The target is a BON domain-containing protein from Actinomycetes, possibly a single domain of it.

Target sequence: MRYEIRVDGHLSETLAEAFPELGHVVMAGQTVLFGPVVDEAQLYGLLARCQSLGLRVVEMRQLPE

Starting antibody Fv, numbered sequentially along each chain: VH: QVQLVQSGAEVKKPGASVKVSCKGSGYTFTDYYIHWVRQAPGQRLEWIGEILPIIGMTYYNQKFKGRVTLTVDISASTAYMELSSLRSEDTAVYYCARDFLFSDGSRALDVWGQGTLVTVSS VL: DVVMTQSPLSLPVTPGEPASISCRSSQSLLNINGISNLNWYLQKPGQSPQLLIYGVSNRASGVPDRFSGSGSGTDFTLKISRVEAEDVGVYYCMQATQGPYTFGQGTKVEIK

Backbone model:
């Protein structure tokens, strides 16, 4: 599966490195994290990591293949 | 203000390729996905794919994978859809549309191009 | 693929009367975020589609308040409280929760 997780603001390079499994790009004043996700447990883990780092998740979607 | 303007109608023979352009204006082109959707005569709308212009990242409907290529020219604020190995069933109006993320986290195609008729006939 | 099914496919209406269009998805459109990306579009004769409703129930800019959307999970409804002559065209629901993104068959609204 592939997912996009969009968070508010521009993540610093250091904070982006907390997601080594994902690519990232800054656009429209937000950071888009994207990449492969093995299962829902990994997805929940990624969202929990966002919360623990104080990141506001604006949107999340499963990407088309 | 926000506007997507597409290239003109095309007539093609089976087996040819077509490339449709979609120029965006009135907004920051690189900040939004561009989607492509088609509508054959009397048929429902059909999603073809999307592209994120800032990095050229693409996603395709598997139905079209291998025949469709989405590209952008950032300096011209223009997206392109190329469809190859055309068949008569590819006769349709092809639309580009901007993907907008709303404040509640939902997303929709908020601005559409005027459409480009592609006719495939022998 | 998520299959979107609209009912009715043809809806003759009298101006001033209410109209209702159903859209059903083959699976839940609710994502893990608690958001349903179910949108409604109107395609007037000879025009490109235009956004009416996003996120189930939110009217797009410039859309009259006679249009309203509701629903959850797999079952969604677009209502027009009082149909006007300018409301004729084909209405489509679309899901953008998971790819490939898919549209309903369309509901042709026309004046009888």
């Amino acid at each position: 599966m592939r997912y996009e997780i969009r968070v508010d603001g521009h993540l610093s390079e250091t904070l982006a490195e907390a997601f080594p499994e994902l690519g990232h790009v800054v656009m429209a004043g937000q950071t888009v994290l994207f990449g492969p996700v093995v299962d829902e447990a990994q997805l929940y883990g990624l969202l929990a990591r966002c919360q623990s780092l104080g990141l506001r998740v604006v949107e999340m979607r499963q990407l088309p293949e | 203000q926000v506007q997507l303007v597409q290239s003109g109608a095309e007539v093609k023979k089976p087996g040819a390729s077509v490339k449709v352009s979609c120029k965006g204006s009135g907004y920051t082109f690189t900040d939004y996905y561009i989607h492509w959707v088609r509508q054959a005569p009397g048929q429902r709308l059909e999603w073809i794919g999307e592209i994120l212009p800032i990095i050229g990242m693409t996603y395709y409907n598997q139905k079209f994978k291998g025949r469709v290529t989405l590209t952008v020219d950032i300096s011209a604020s223009t997206a392109y859809m190329e469809l190859s190995s055309l068949r008569s069933e590819d006769t349709a109006v092809y639309y580009c549309a901007r993907d907008f993320l709303f404040s509640d986290g939902s997303r929709a195609l908020d601005v559409w191009g005027q459409g480009t008729l592609v006719t495939v006939s022998s | 693929d998520v299959v979107m099914t609209q009912s009715p496919l043809s809806l003759p209406v009298t101006p001033g009367e209410p109209a209702s269009i159903s859209c059903r998805s083959s699976q839940s459109l609710l994502n893990i975020n608690g958001i349903s990306n179910l949108n409604w579009y109107l395609q007037k004769p000879g025009q490109s589609p235009q956004l009416l409703i996003y996120g189930v129930s939110n009217r797009a800019s410039g859309v009259p308040d006679r249009f309203s959307g509701s629903g959850s999970g797999t079952d969604f409804t677009l209502k027009i409280s009082r149909v006007e002559a300018e409301d004729v065209g084909v209405y489509y629901c679309m899901q953008a929760t998971q790819g490939p993104y898919t549209f309903g068959q369309g509901t042709k609204v026309e004046i009888k």

All structures and binding outcomes here come from computation, not from measurement.

## Candidate 1: two neighbors in CDR-H3

What does heavy-chain L101T/F102D do? Predicted affinity decreases, so the starting design remains the incumbent. L101 lies against target R6 and E59, whereas the shorter threonine keeps only R6. F102 has no stable partner, and the aspartate merely grazes target Q30 and V58. Heavy-chain I55 also loses target V25. Reduced packing may be the cost, though neither edit is tested alone.

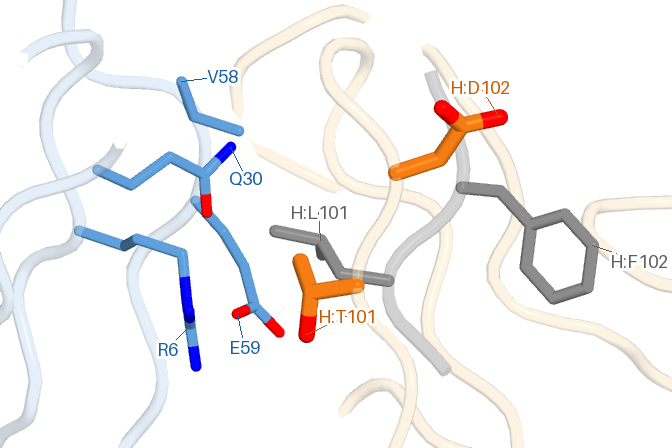
Heavy-chain L101T/F102D, with old side chains in gray, new ones in orange, and target R6, Q30, V58 and E59 in blue. Dashes in these pictures mark polar contacts in a single prediction; the discussion ignores those that don't recur across predictions.

## Candidate 2: threonine and histidine

How does heavy-chain R107T fare with light-chain N33H? Computed binding goes down sharply, and the antibody cannot be placed reliably. In the incumbent, R107 of CDR-H3 forms salt bridges with target E4 and E59, while N33 of CDR-L1 rests on target M60. Threonine lacks the reach and charge for those bridges, a plausible cause, although the histidine may contribute.

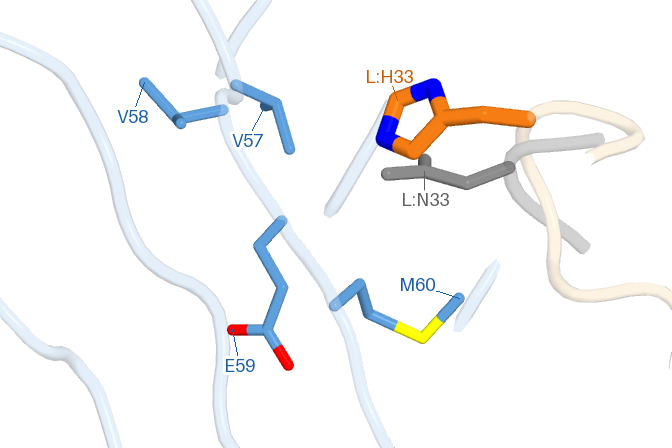
Light-chain N33H laid onto the incumbent's pose, beside target V57, V58, E59 and M60.

## Candidate 3: CDR-H2 and CDR-L3

What follows from heavy-chain M57L and light-chain Q98K? The pair is predicted to boost binding, and both edits are carried forward. Leucine keeps methionine's hydrophobic contact with target F34. Lysine settles against target Q62, which the glutamine only brushes, and light-chain T97 gains a backbone-to-backbone hydrogen bond with Q62. Closer pairing with this target strand may explain the gain.

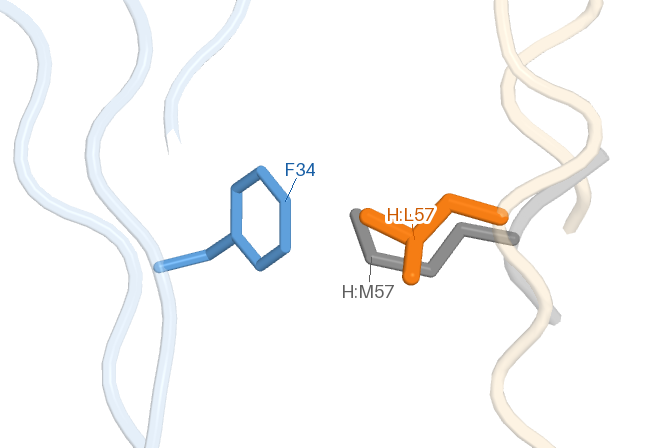
Heavy-chain M57L next to target F34.

## Candidate 4: two asparagines

What if heavy-chain D31N accompanies light-chain G99N? Predicted affinity decreases greatly, and no dependable pose emerges. In the incumbent, D31 of CDR-H1 hydrogen-bonds to the backbone of target A28, and G99 of CDR-L3 pairs its backbone with that of target Q62. A side chain in place of glycine could distort that pairing, but the two edits cannot be separated.

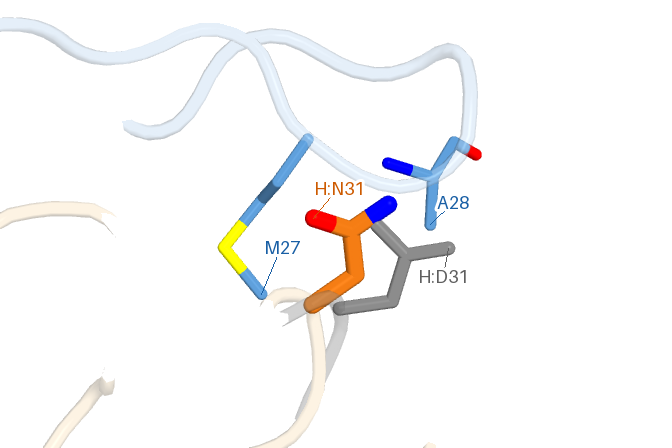
Heavy-chain D31N overlaid on the incumbent's pose, near target M27 and A28.

## Candidate 5: arginine and valine in CDR-H2

How does the design respond to heavy-chain E50R/L57V? The change is computed to be strongly unfavorable, leaving the pose uncertain. The incumbent's E50 forms a salt bridge with target R61, so arginine probably turns attraction into repulsion. Valine may also reach target F34 less easily than leucine does.

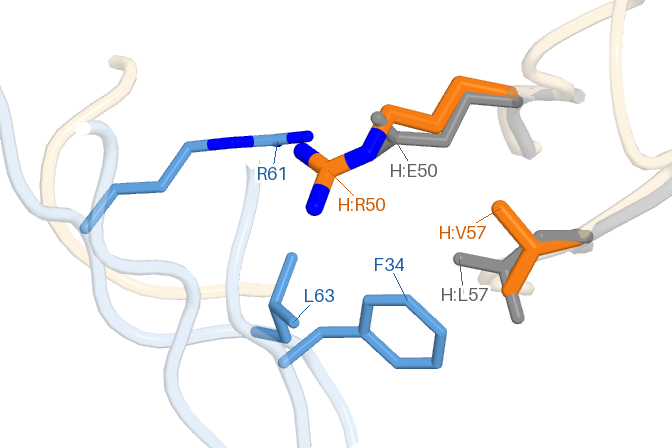
Heavy-chain E50R/L57V laid onto the incumbent's pose, with target F34, R61 and L63.

## Candidate 6: a ring on each chain

Which way do heavy-chain L52F and light-chain K98H move the prediction? Computed binding goes down steeply, with no trustworthy placement. In the incumbent, L52 of CDR-H2 sits against target M27, and K98 of CDR-L3 against target Q62. Rigid rings may fit these spots less readily than aliphatic chains, though that remains a guess.

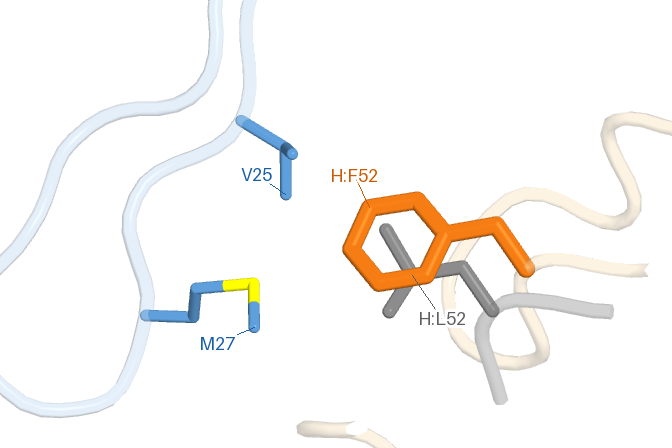
Heavy-chain L52F with target V25 and M27.

## Candidate 7: one tyrosine out, another in

What comes of heavy-chain Y59M plus light-chain N33Y? They are predicted to diminish binding severely, and the complex has no reliable arrangement. The incumbent's Y59, in CDR-H2, covers target loop residues L63 and P64 with a flat face that methionine lacks. Light-chain N33 only skims target V57 through M60, where a tyrosine might cause crowding.

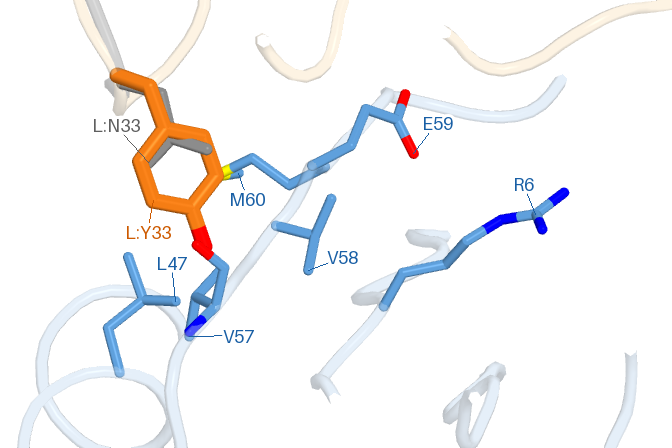
Light-chain N33Y superimposed on the incumbent's pose, among target R6, L47 and V57 through M60.

## Candidate 8: two light-chain loops

What is the effect of light-chain N31L/Y101Q? Predicted affinity increases, making this the incumbent. In CDR-L1, N31 hydrogen-bonds to the backbone of target M60, while leucine instead leans on target M60 and R61. In CDR-L3, Y101Q gives up a hydrogen bond to target R61, and neighboring P100 gains contact with target P64. The added packing seems to outweigh the lost bonds, though neither edit can claim the credit alone.

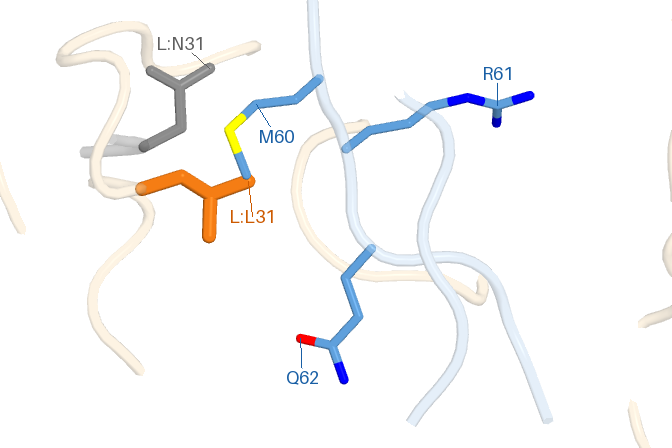
Light-chain N31L beside target M60, R61 and Q62.

## Candidate 9: hydroxyls in CDR-H3

How does heavy-chain L101T/F102Y compare? It is computed to be unfavorable, and the incumbent stays. Threonine again keeps target R6 and loses target E59. Neither aromatic residue at heavy-chain 102 holds a steady contact, so the E59 loss is the visible difference, although the tyrosine could affect the loop's shape.

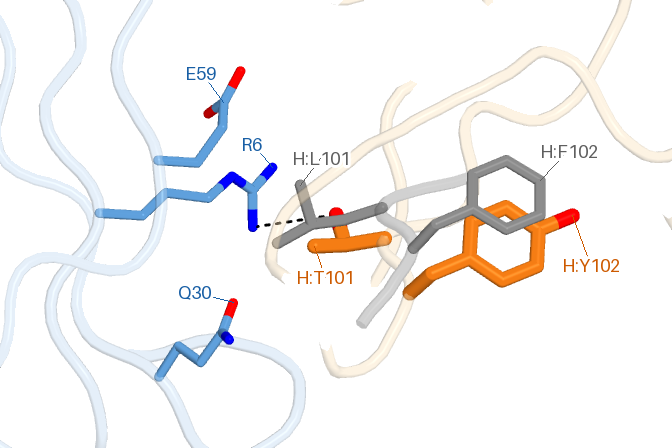
Heavy-chain L101T/F102Y with target R6, Q30 and E59.

## Candidate 10: two lysines

What happens with heavy-chain Y59K and light-chain L31K? Computed binding goes far down, and the pose is unresolved. In the incumbent, Y59 lies on target L63 and P64, and L31 on target M60 and R61. Lysines would bring positive charge to largely nonpolar contacts near that arginine, which is probably costly.

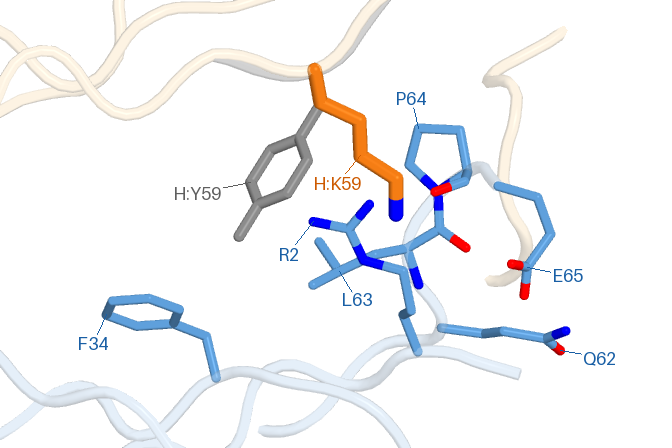
Heavy-chain Y59K laid onto the incumbent's pose, near target R2, F34 and Q62 through E65.

## Candidate 11: three edits in CDR-H3

Where does heavy-chain L101T/S103D/S106P lead? The trio is predicted to boost binding, and all three edits join the incumbent. Threonine once more retains only target R6, position 103 stays without a steady partner, and proline just reaches R6.

The gains lie elsewhere. The backbone of heavy-chain G105 hydrogen-bonds to target R6, heavy-chain Y32 meets target A28, and light-chain I35 meets target E59. Proline restricts a backbone, so a reshaped loop is one possible reason. L101T also appears in two rejected candidates, showing why an edit cannot be judged from its group's result.

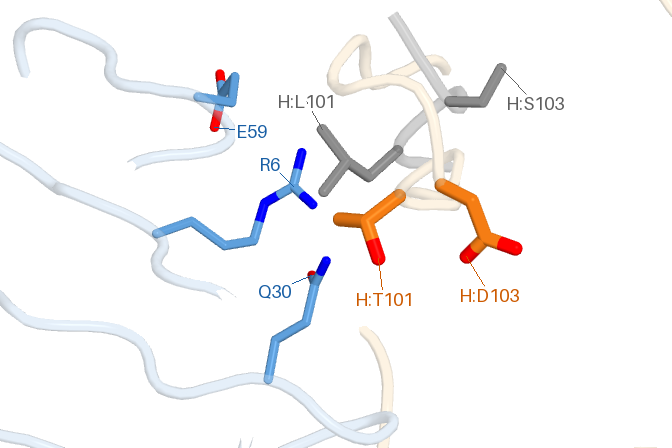
Heavy-chain L101T/S103D near target R6, Q30 and E59.

## Candidate 12: heavy-chain aromatics

What does heavy-chain E50Y/P106W bring? Predicted affinity decreases steeply. Tyrosine trades the salt bridge with target R61 for a hydrogen bond to target E4 and contact with target L63, while tryptophan finds no lasting partner. Heavy-chain D99 now bridges to R61, and heavy-chain R107 presses against target R6 and E59. These gains apparently cannot offset the disruption, which also separates heavy-chain G105 from target R6 and light-chain P100 from target P64.

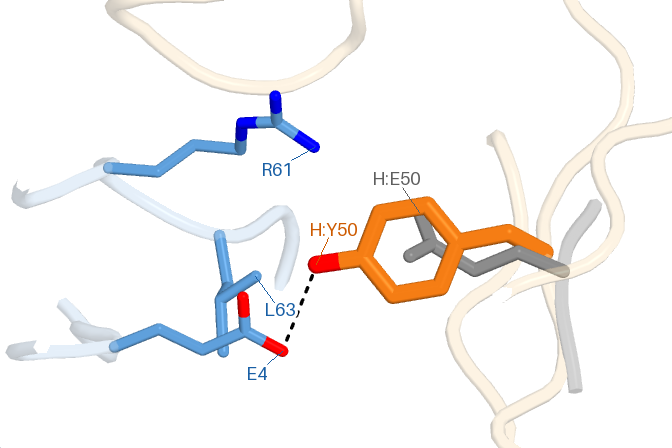
Heavy-chain E50Y with target E4, R61 and L63.

## Candidate 13: a tyrosine in each CDR3

How do heavy-chain R107Y and light-chain Q101Y perform together? They are computed to be highly unfavorable, with no credible placement. The light-chain edit restores a residue that earlier designs accommodate, so suspicion falls mainly on R107Y. The incumbent's arginine sits close to the like charges of target R6 and R61, yet its bridges to target E4 and E59 appear worth that price.

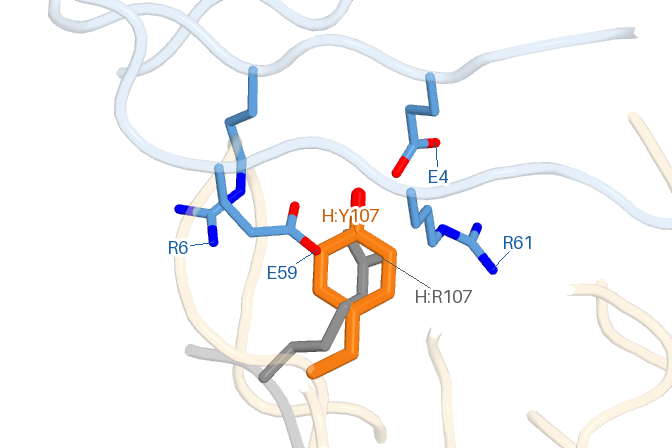
Heavy-chain R107Y overlaid on the incumbent's pose, among target E4, R6, E59 and R61.

## Candidate 14: small residues

What about heavy-chain E50G/G105A? Computed binding goes down by a wide margin, and the pose is undetermined. Glycine at 50 removes the carboxylate that pairs with target R61. Alanine at 105 may restrict the backbone shape that lets CDR-H3 bond to target R6. Either could account for the drop.

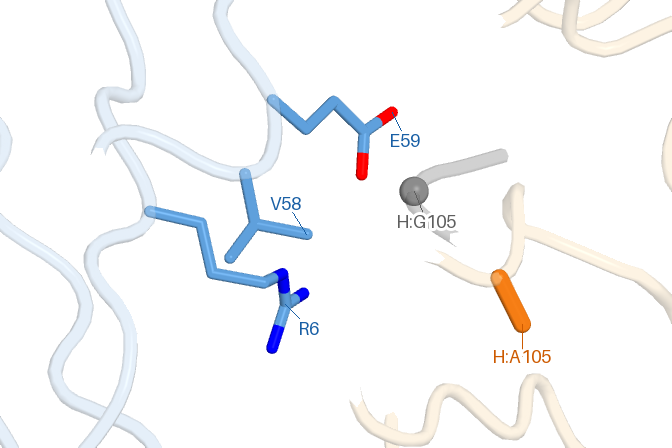
Heavy-chain G105A beside target R6, V58 and E59.

## Candidate 15: CDR-H2 and CDR-H3

How does heavy-chain L57I/Y59H/F102P turn out? It is predicted to diminish binding and is set aside. Isoleucine keeps target F34, histidine keeps target L63 and P64 but loses R2, and proline drops a faint touch on target R6.

Heavy-chain I54 and P106 gain contact with target V25 and E59 respectively, and heavy-chain T101 hydrogen-bonds to R6. Meanwhile heavy-chain G105 loses its bond to R6, and light-chain I35 leaves E59. These mixed changes do not clearly explain the result.

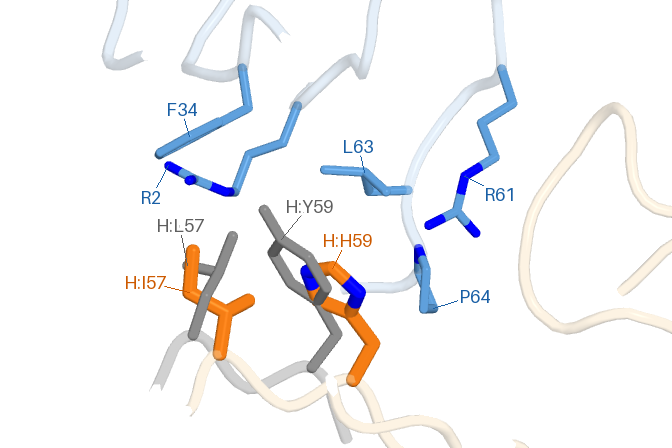
Heavy-chain L57I/Y59H with target R2, F34, R61, L63 and P64.

## Candidate 16: valine and glutamine in CDR-H3

What results from heavy-chain T101V/G105Q? Predicted affinity decreases sharply. Valine contacts target R6 as threonine does, but glutamine loses glycine's backbone hydrogen bond to it. Light-chain I35 also leaves target E59, and a new salt bridge from heavy-chain D104 to target R56 does not compensate. The glycine edit is the likelier cause, though it is not isolated.

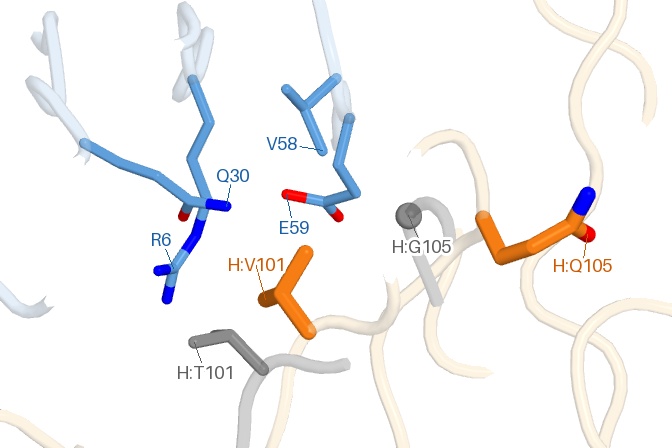
Heavy-chain T101V/G105Q near target R6, Q30, V58 and E59.

## What the predictions favor

Candidate 11 is the best design overall, with predicted affinity far above that of the start. It carries heavy-chain M57L/L101T/S103D/S106P and light-chain N31L/Q98K/Y101Q.

Its sequence: VH: QVQLVQSGAEVKKPGASVKVSCKGSGYTFTDYYIHWVRQAPGQRLEWIGEILPIIGLTYYNQKFKGRVTLTVDISASTAYMELSSLRSEDTAVYYCARDFTFDDGPRALDVWGQGTLVTVSS VL: DVVMTQSPLSLPVTPGEPASISCRSSQSLLLINGISNLNWYLQKPGQSPQLLIYGVSNRASGVPDRFSGSGSGTDFTLKISRVEAEDVGVYYCMQATKGPQTFGQGTKVEIK

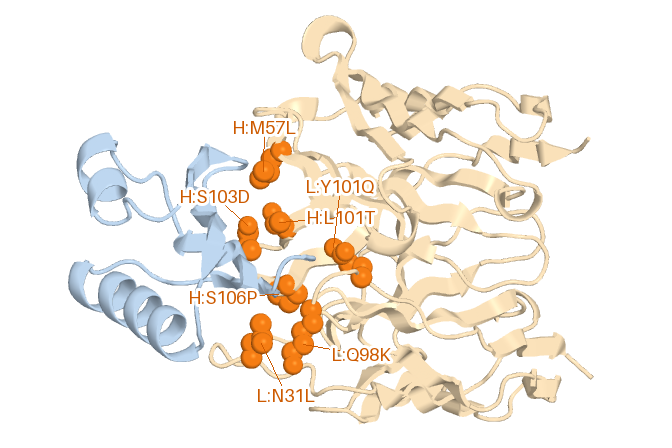
The whole final complex, with the target in pale blue, the binder in pale orange and side chains that differ from the start as orange spheres.

The predictions favor complementary charges on the target's strands: glutamate at heavy-chain 50 for target R61, and arginine at heavy-chain 107 for target E4 and E59. Heavy-chain Y33 and light-chain N37 add hydrogen bonds to E4 and E59 respectively.

Around these charges, they favor nonpolar surfaces. Aliphatic heavy-chain L52, I55 and L57 cover target M27, V25 and F34. Light-chain L31 and I32 meet target M60, with I32 also reaching the target's helical L43, Y44 and L47. The rings of heavy-chain W47 and Y59 and light-chain P100 gather at target P64, while heavy-chain D31 and Y32 rest on target A28.

They also favor keeping the backbone hydrogen bonds from light-chain T97 and G99 to target Q62, and from heavy-chain G105 to target R6. Because every candidate combines edits, lessons about single positions are inferences. With that limit, the predictions argue against replacing either glycine, removing the charge at heavy-chain 50 or 107, putting lysine on the nonpolar contacts, or adding rings at heavy-chain 52 or light-chain 33.